Q: The target is small ribosomal subunit protein bS6: MKKYEAVFILDIRRTDDEGAAFCKEFSELIASLGGTLESTTPMGRRQFTYEIDKRKAGIYFDFVFELETAKVKDIKEKYKLDERILRNLIVIYDRPAATENAPVALNME

The starting binder is a nanobody, numbered sequentially along its chain: EVQLLESGGGEVQPGGSLRLSCAASGFALSDSAMSWYRQAPGKQREWVSTIISSGGTNYAESVKGRFTISRDNAKNTLYLQMSSLRAEDTAVYYCATIILEFSPNAIRFNFYWGQGTLVTVKP

Computed backbone of the complex, before any changes:
């Protein structure tokens, strides 16, 4: 089990509920993989510095969750061809509540 | 108020079977993903199985083929049918759910757990 952070950017033209259905689906996916969803931050609509797939803005979600490392690929496969998603990124979450003045060596340091 | 009450635990011989129940109240369990977890003495709690709101199921590798998760939406009850039980299946079994609360600027995940039911597989 490791802690991960996933950022999703949803297509505003294909999202008519501000991402509520997506959040429910993601929470159920994590549960079905034996993981624990710890938080989500609905970051709202944001302008891009550069266009992404001919869009100038998107709806951002940030999820923090615990999952077996071998199961992270199942998340990636689930959303690989999902047209609602402009971009996604999953990284190891290695920042406990420590400040930038006190480096914390979780699984990456 | 959300409540989860597990039952059906007990002692069983190796190779035996048990069915666990989890009575849910305060929400319709068909609207949420429902999970079973277990915790053996001195070990971390581990995931066993999940049924999602649409009815799809998944299992930990250690129980696949031996355990079956199911639900009865009319009784608002989750089940775990356990068969071919082994000594390593001895644990306290918990049902759990996550319920989403939506507000204008936030989505909250509220986690609920039952008190657990003990399953003992005799040596």
């Amino acid at each position: 089990m490791k802690k991960y952070e996933a950022v999703f950017i949803l297509d505003i033209r294909r999202t008519d509920d501000e991402g509520a259905a997506f959040c429910k689906e993601f929470s159920e996916l994590i549960a079905s993989l034996g993981g624990t969803l710890e938080s989500t931050t609905p970051m709202g609509r944001r302008q891009f510095t550069y266009e992404i797939d001919k869009r100038k803005a998107g709806i951002y979600f940030d999820f923090v969750f615990e999952l077996e490392t071998a199961k992270v690929k199942d998340i990636k496969e689930k959303y690989k061809l999902d047209e609602r998603i402009l971009r996604n990124l999953i990284v190891i979450y290695d920042r406990p509540a420590a400040t930038e003045n006190a480096p914390v060596a979780l699984n990456m340091e | 108020e959300v409540q989860l009450l597990e039952s059906g635990g007990g002692e069983v011989q190796p190779g035996g079977s048990l069915r666990l129940s989890c009575a849910a109240s305060g929400f319709a369990l068909s609207d949420s993903a429902m999970s079973w977890y277990r915790q053996a003495p001195g070990k971390q709690r581990e995931w066993v199985s999940t049924i999602i709101s649409s009815g799809g199921t998944n299992y930990a590798e250690s129980v696949k083929g031996r355990f079956t998760i199911s639900r009865d939406n009319a009784k608002n009850t989750l089940y775990l049918q356990m068969s071919s039980l082994r000594a390593e299946d001895t644990a306290v079994y918990y049902c759990a759910t996550i319920i989403l609360e939506f507000s204008p600027n936030a989505i909250r995940f509220n986690f609920y757990w039952g008190q657990g039911t003990l399953v003992t597989v005799k040596p």

A: All structures and binding effects here are inferred by computation, not measured.

Q: What would you expect from the first trial, S103L in the binder's CDR3?

A: Expect stronger binding, probably. Neither Ser103 nor Leu103 keeps a steady contact with the target, so the contacts don't explain the gain. This variant becomes the current lead.

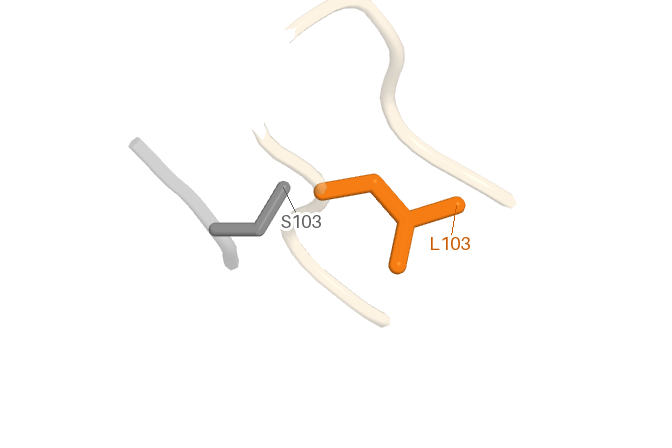
S103L, with the old side chain gray and the new one orange; target residues, blue in close-ups, are too distant to appear here. Throughout, dashed lines are the polar contacts of just the one model drawn; a bond that most other predictions lack is treated as absent in the text.

Q: Does adding F111Y leave affinity intact?

A: Predicted affinity actually increases. Phe111 in CDR3 has no lasting contact, whereas Tyr111 rests against the target's Thr36 and hydrogen-bonds to the backbone of its Leu37. The added hydroxyl plausibly ties the ring to this strand. The mutation is kept.

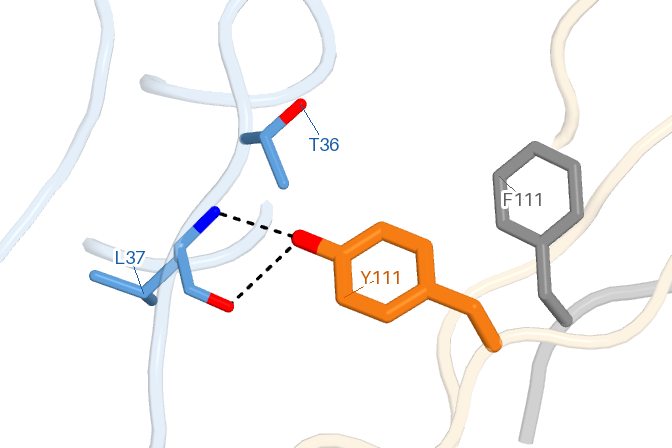
F111Y beside target residues Thr36 and Leu37.

Q: Is the current lead improved by S53T?

A: It appears not; predicted binding worsens sharply. Ser53 in CDR2 hydrogen-bonds to Lys24 and Glu28 on the target's helix. Threonine keeps the bonds to Glu28 and presses against it, but loses Lys24, perhaps because the extra methyl reorients the hydroxyl. Serine stays.

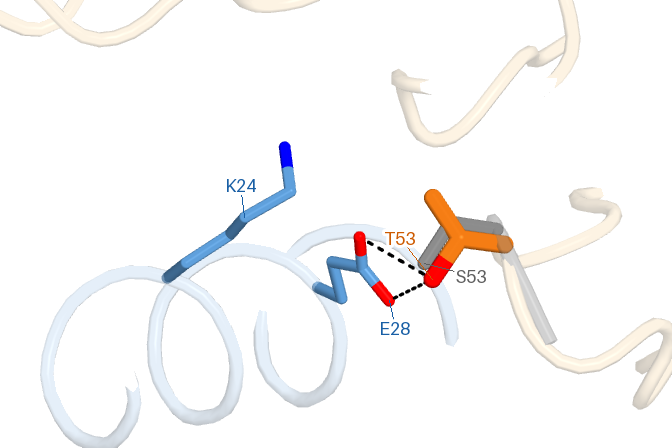
S53T with the target's Lys24 and Glu28.

Q: How would you describe the impact of Y111D on binding?

A: Strongly negative, most likely. The binder can no longer be placed reliably on the target. Aspartate lacks the ring that lies against the target's Thr36, and is probably too short to replace the bond to the Leu37 backbone. Tyr111 remains.

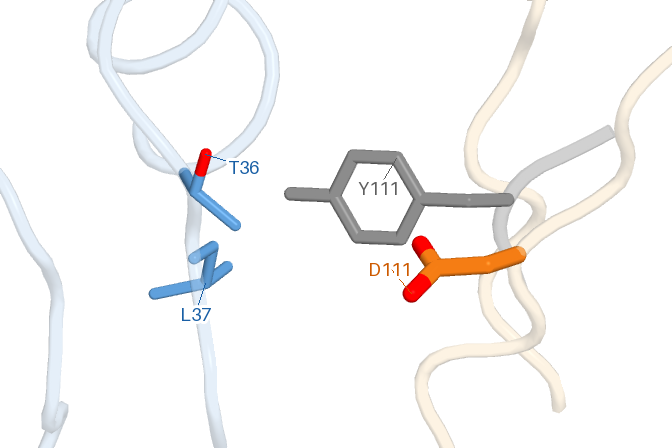
Y111D with the target's Thr36 and Leu37.

Q: Hypothetically, would I52Y make binding worse or better?

A: Much worse, by prediction. Ile52 in CDR2 sits against the target's Glu28, and with tyrosine no convincing complex emerges. The large ring may not fit so close to the helix, and the current lead keeps isoleucine.

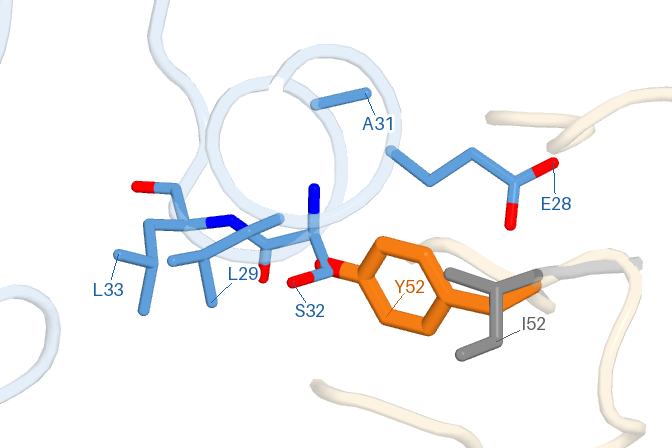
I52Y laid onto the earlier design's pose, with target residues Glu28, Leu29, Ala31, Ser32 and Leu33.

Q: What would you expect if F109M were applied?

A: Expect tighter binding, probably. Phe109 in CDR3 touches the target's Cys23, Ser27, Leu37, Glu38, Ser39 and Phe63; methionine keeps only the strand from Leu37 to Ser39. Meanwhile, binder Ile98 gains target Leu37 and binder Phe102 gains target Cys23, though binder Leu100 loses target Lys24. Removing the ring may let the loop settle better. Met109 joins the current lead.

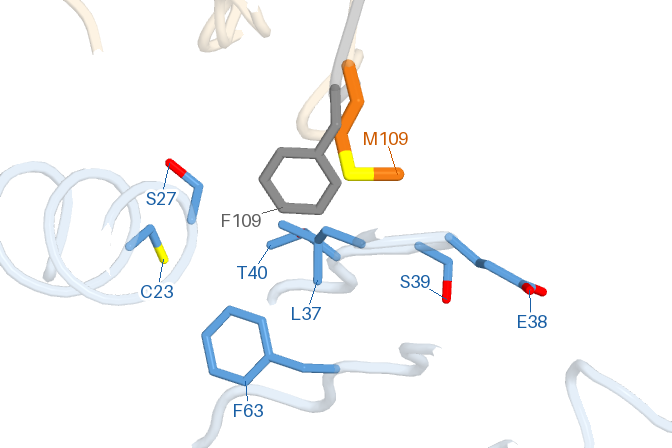
F109M among target residues Cys23, Ser27, Leu37 to Thr40, and Phe63.

Q: Does L100P leave affinity intact?

A: No, predicted affinity drops steeply. Leu100 in CDR3 covers Cys23 and Ser27 on the target's helix, and proline holds neither. The binder shifts, its Met109 trading the target's Glu38 and Ser39 for Ser27, and its Tyr111 leaning on target Thr36. Lost packing and a constrained backbone could both contribute. Leucine stays.

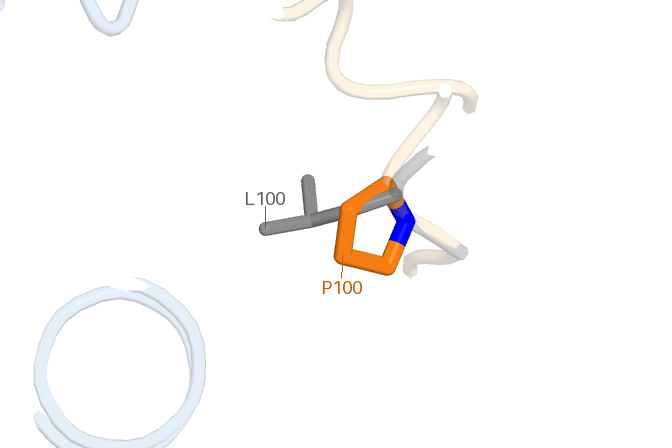
L100P, with the old binder laid onto the new pose and no target residue near enough to draw.

Q: Is the binder improved by L100W?

A: It appears not; modelled binding worsens. Tryptophan keeps the target's Cys23 and Ser27, hydrogen-bonds to the latter, and also reaches Lys24, Leu37 and Thr40. Binder Tyr111 gains packing against Leu37 too. But the binder's Ser53 loses its bond to Lys24, Ile98 leaves Leu37, and Ile107 leaves Cys23. The bulky ring seems to gain contacts at its neighbours' expense, and is dropped.

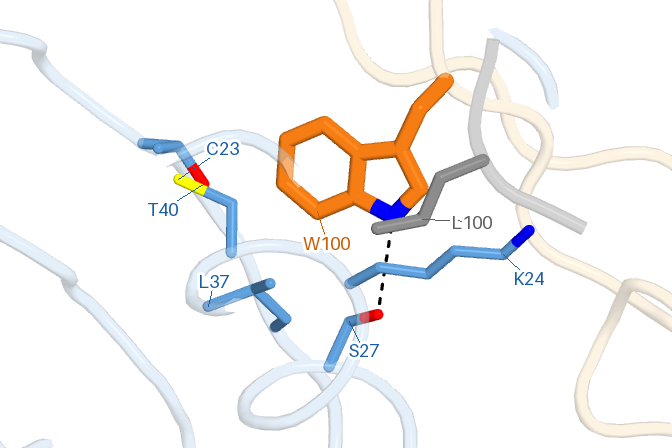
L100W with target residues Cys23, Lys24, Ser27, Leu37 and Thr40.

Q: How would you describe the impact of A33H?

A: Very negative, most likely. Ala33 in CDR1 tucks its methyl against the target's Glu28, while the histidine variant has no dependable bound arrangement. There is probably too little room for a ring, so alanine is retained.

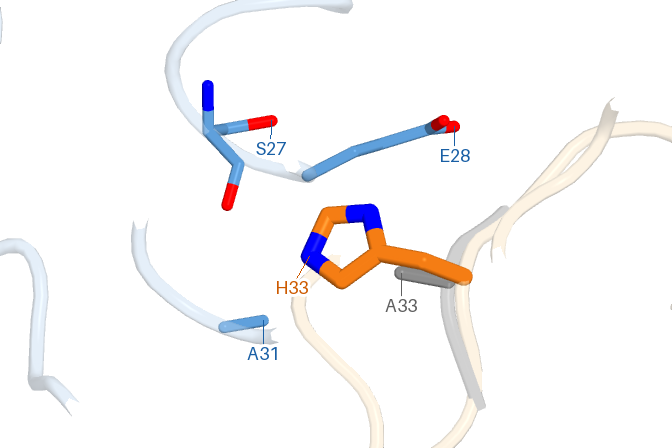
A33H laid onto the earlier design's pose, with target residues Ser27, Glu28 and Ala31.

Q: Would I107M make this binder worse or better?

A: Worse, the predictions say. Ile107 in CDR3 nestles among the target's Cys23, Thr40, Pro42 and Phe61. Methionine loses Phe61, although binder Tyr111 gains packing against target Thr36 and Leu37. A flexible, unbranched chain may fill this largely hydrophobic patch less well. Ile107 stays.

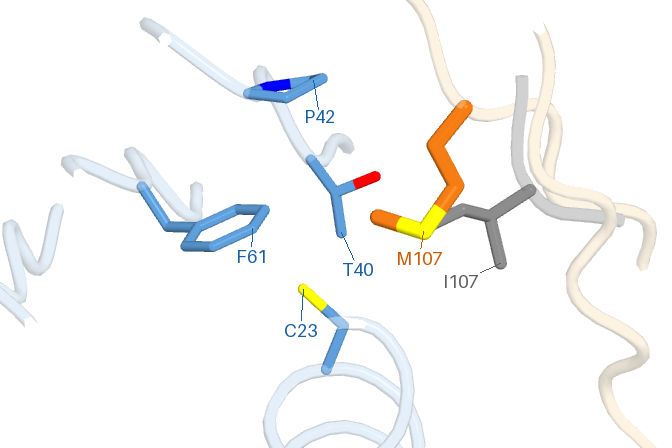
I107M with the target's Cys23, Thr40, Pro42 and Phe61.

Q: What would you expect from L100I?

A: Expect weaker binding, likely. Isoleucine only grazes the target's Cys23 and Ser27, where leucine sits firmly. The two are the same size, so branching nearer the backbone probably puts the bulk in a less useful place. The mutation is set aside.

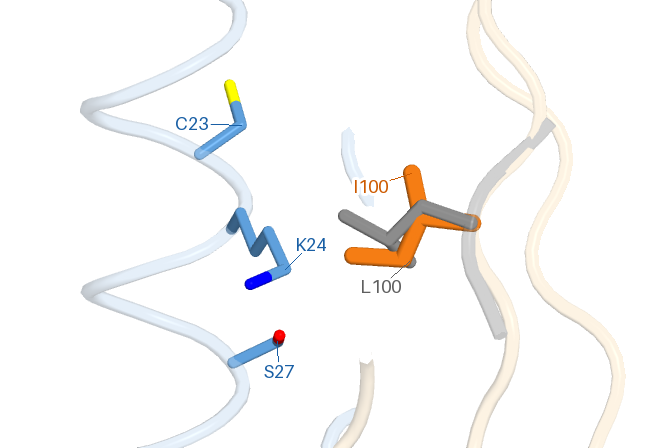
L100I near target residues Cys23, Lys24 and Ser27.

Q: Does A28T in the binder leave affinity intact?

A: Yes, computed affinity is about the same. Neither alanine nor threonine at this CDR1 position steadily engages the target, which may be why the added hydroxyl matters so little. The current lead keeps Ala28.

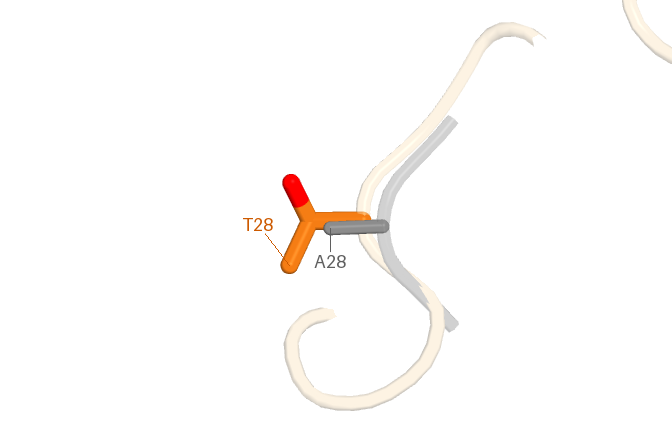
A28T, with no target residue close enough to show.

Q: Is the current lead improved by N58V?

A: It appears not; predicted binding is far weaker. Asn58 in CDR2 lies against the target's Ser32 and hydrogen-bonds to its backbone near the end of the helix. Valine's side chain cannot form that bond, which may explain why the variant finds no reliable placement. Asparagine stays.

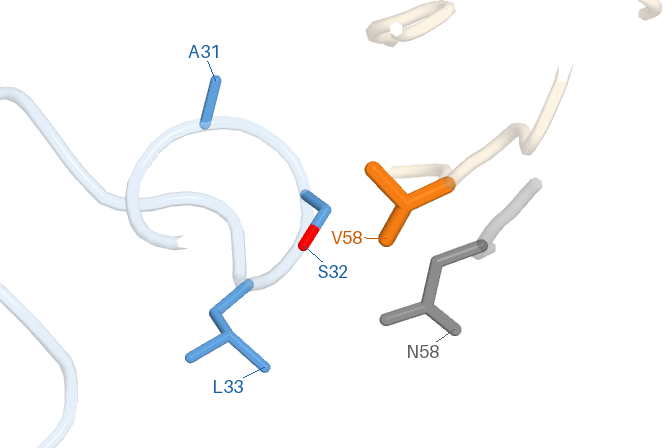
N58V with target residues Ala31, Ser32 and Leu33.

Q: How would you describe the impact of N105Y?

A: Negligible, most likely. Asn105 in CDR3 just brushes the target's Pro42, and tyrosine does no more. The ring apparently finds no extra surface to cover, and is not carried forward.

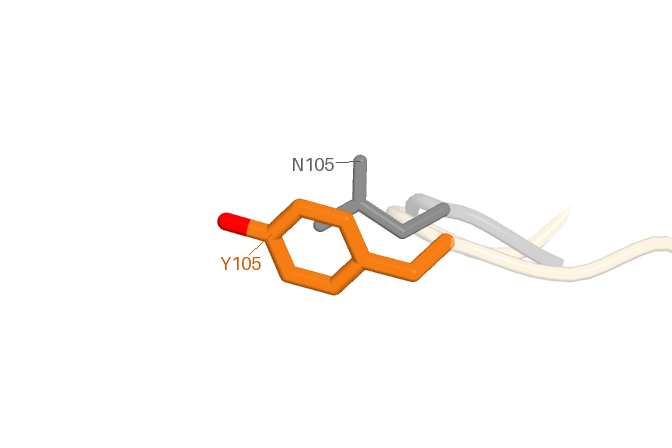
N105Y, with no target residue within drawing range.

Q: Hypothetically, would I107L make binding worse or better?

A: Worse, as modelled. Like methionine, leucine keeps the target's Cys23, Thr40 and Pro42 but misses Phe61, while binder Tyr111 again gains packing against target Thr36 and Leu37. Both results suggest that isoleucine's shape suits the approach to Phe61, and it remains.

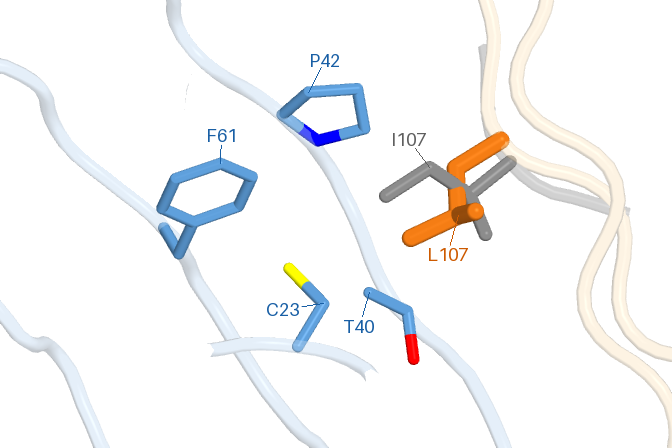
I107L among target residues Cys23, Thr40, Pro42 and Phe61.

Q: What would you expect if N58D were applied?

A: Expect much weaker binding, likely, with no trustworthy complex predicted. Aspartate has nearly asparagine's shape, but is negatively charged and cannot donate a hydrogen bond to the backbone of target Ser32. Together with valine's result, this points to a need for the amide donor. Asn58 is kept.

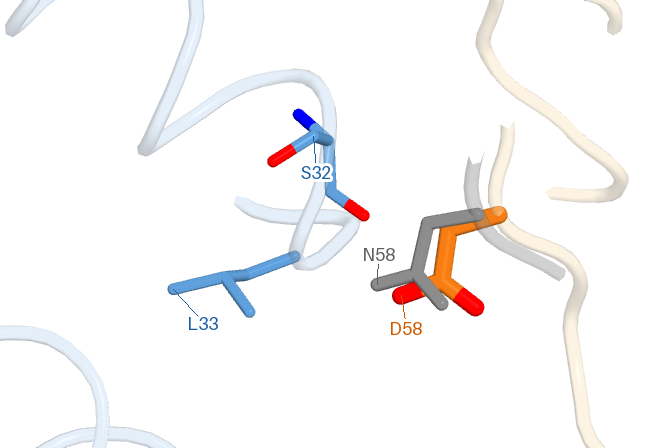
N58D beside the target's Ser32 and Leu33.

Q: Does Y111W leave affinity intact?

A: No, predicted affinity drops. Tyrosine's hydrogen bond to the backbone of target Leu37 disappears, and tryptophan merely skims Thr36 and Leu37. Since phenylalanine also trails tyrosine, an aromatic ring seems to need the well-placed hydroxyl here. Tyr111 stays.

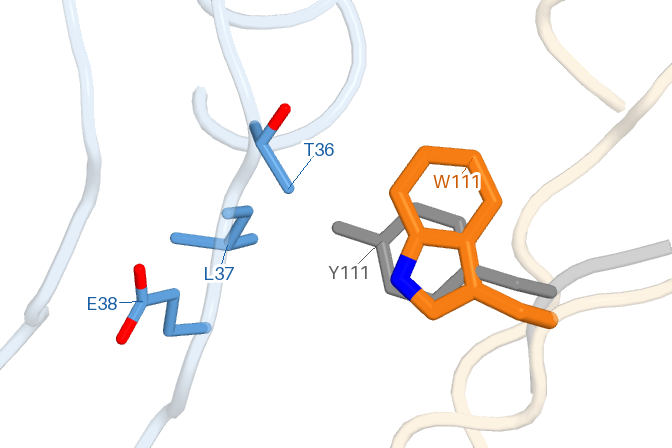
Y111W with target residues Thr36, Leu37 and Glu38.

Q: Is the binder improved by M109V?

A: It appears so in the predictions. Valine keeps the target's Leu37 and Ser39 and gives up Glu38. Binder Ala33 gains a backbone hydrogen bond to target Glu28, and binder Tyr111 settles on target Thr36, though binder Ile107 loses target Cys23. The trend from phenylalanine through methionine to valine suggests that a compact side chain lets the surrounding interface seat better. Val109 is adopted.

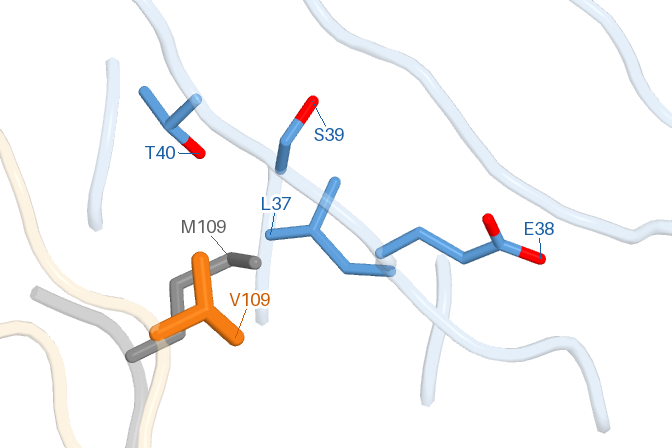
M109V along target residues Leu37, Glu38, Ser39 and Thr40.

Q: Which design is best overall?

A: The one carrying S103L/F109V/F111Y, which has a confidently modelled interface and is predicted to bind far better than the start: EVQLLESGGGEVQPGGSLRLSCAASGFALSDSAMSWYRQAPGKQREWVSTIISSGGTNYAESVKGRFTISRDNAKNTLYLQMSSLRAEDTAVYYCATIILEFLPNAIRVNYYWGQGTLVTVKP

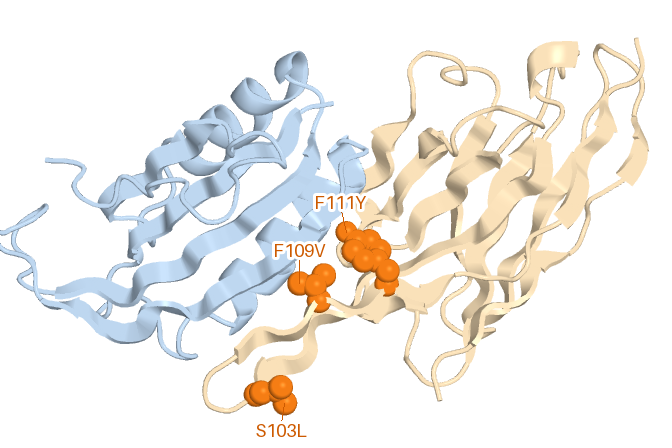
The final complex, with the target pale blue, the binder pale orange and side chains that differ from the start as orange spheres.

Q: What does this target want from a binder?

A: Along the target's helix, the predictions favor a close fit and precise hydrogen bonds. The binder offers small Ala33 and aliphatic Ile52 to Glu28, Ser53's hydroxyl to Lys24 and Glu28, and Asn58's amide to the Ser32 backbone. Its Trp47 and Thr50 also meet the helix end, but are never varied.

In CDR3, they favor specific hydrophobic shapes: Leu100 against target Cys23 and Ser27, Ile107 reaching target Phe61, and compact Val109 on the strand, with Tyr111 bonding to the backbone of target Leu37. Leu103 is favored without an evident contact, while binder positions 28 and 105 tolerate the mutations tried.

They argue against large rings at binder positions 33, 52, 100 and 109, proline at 100, and losing the hydrogen bonds at 58 and 111. Even conservative swaps at 53, 100 and 107 are predicted to cost affinity, so fit appears to matter more than added contact.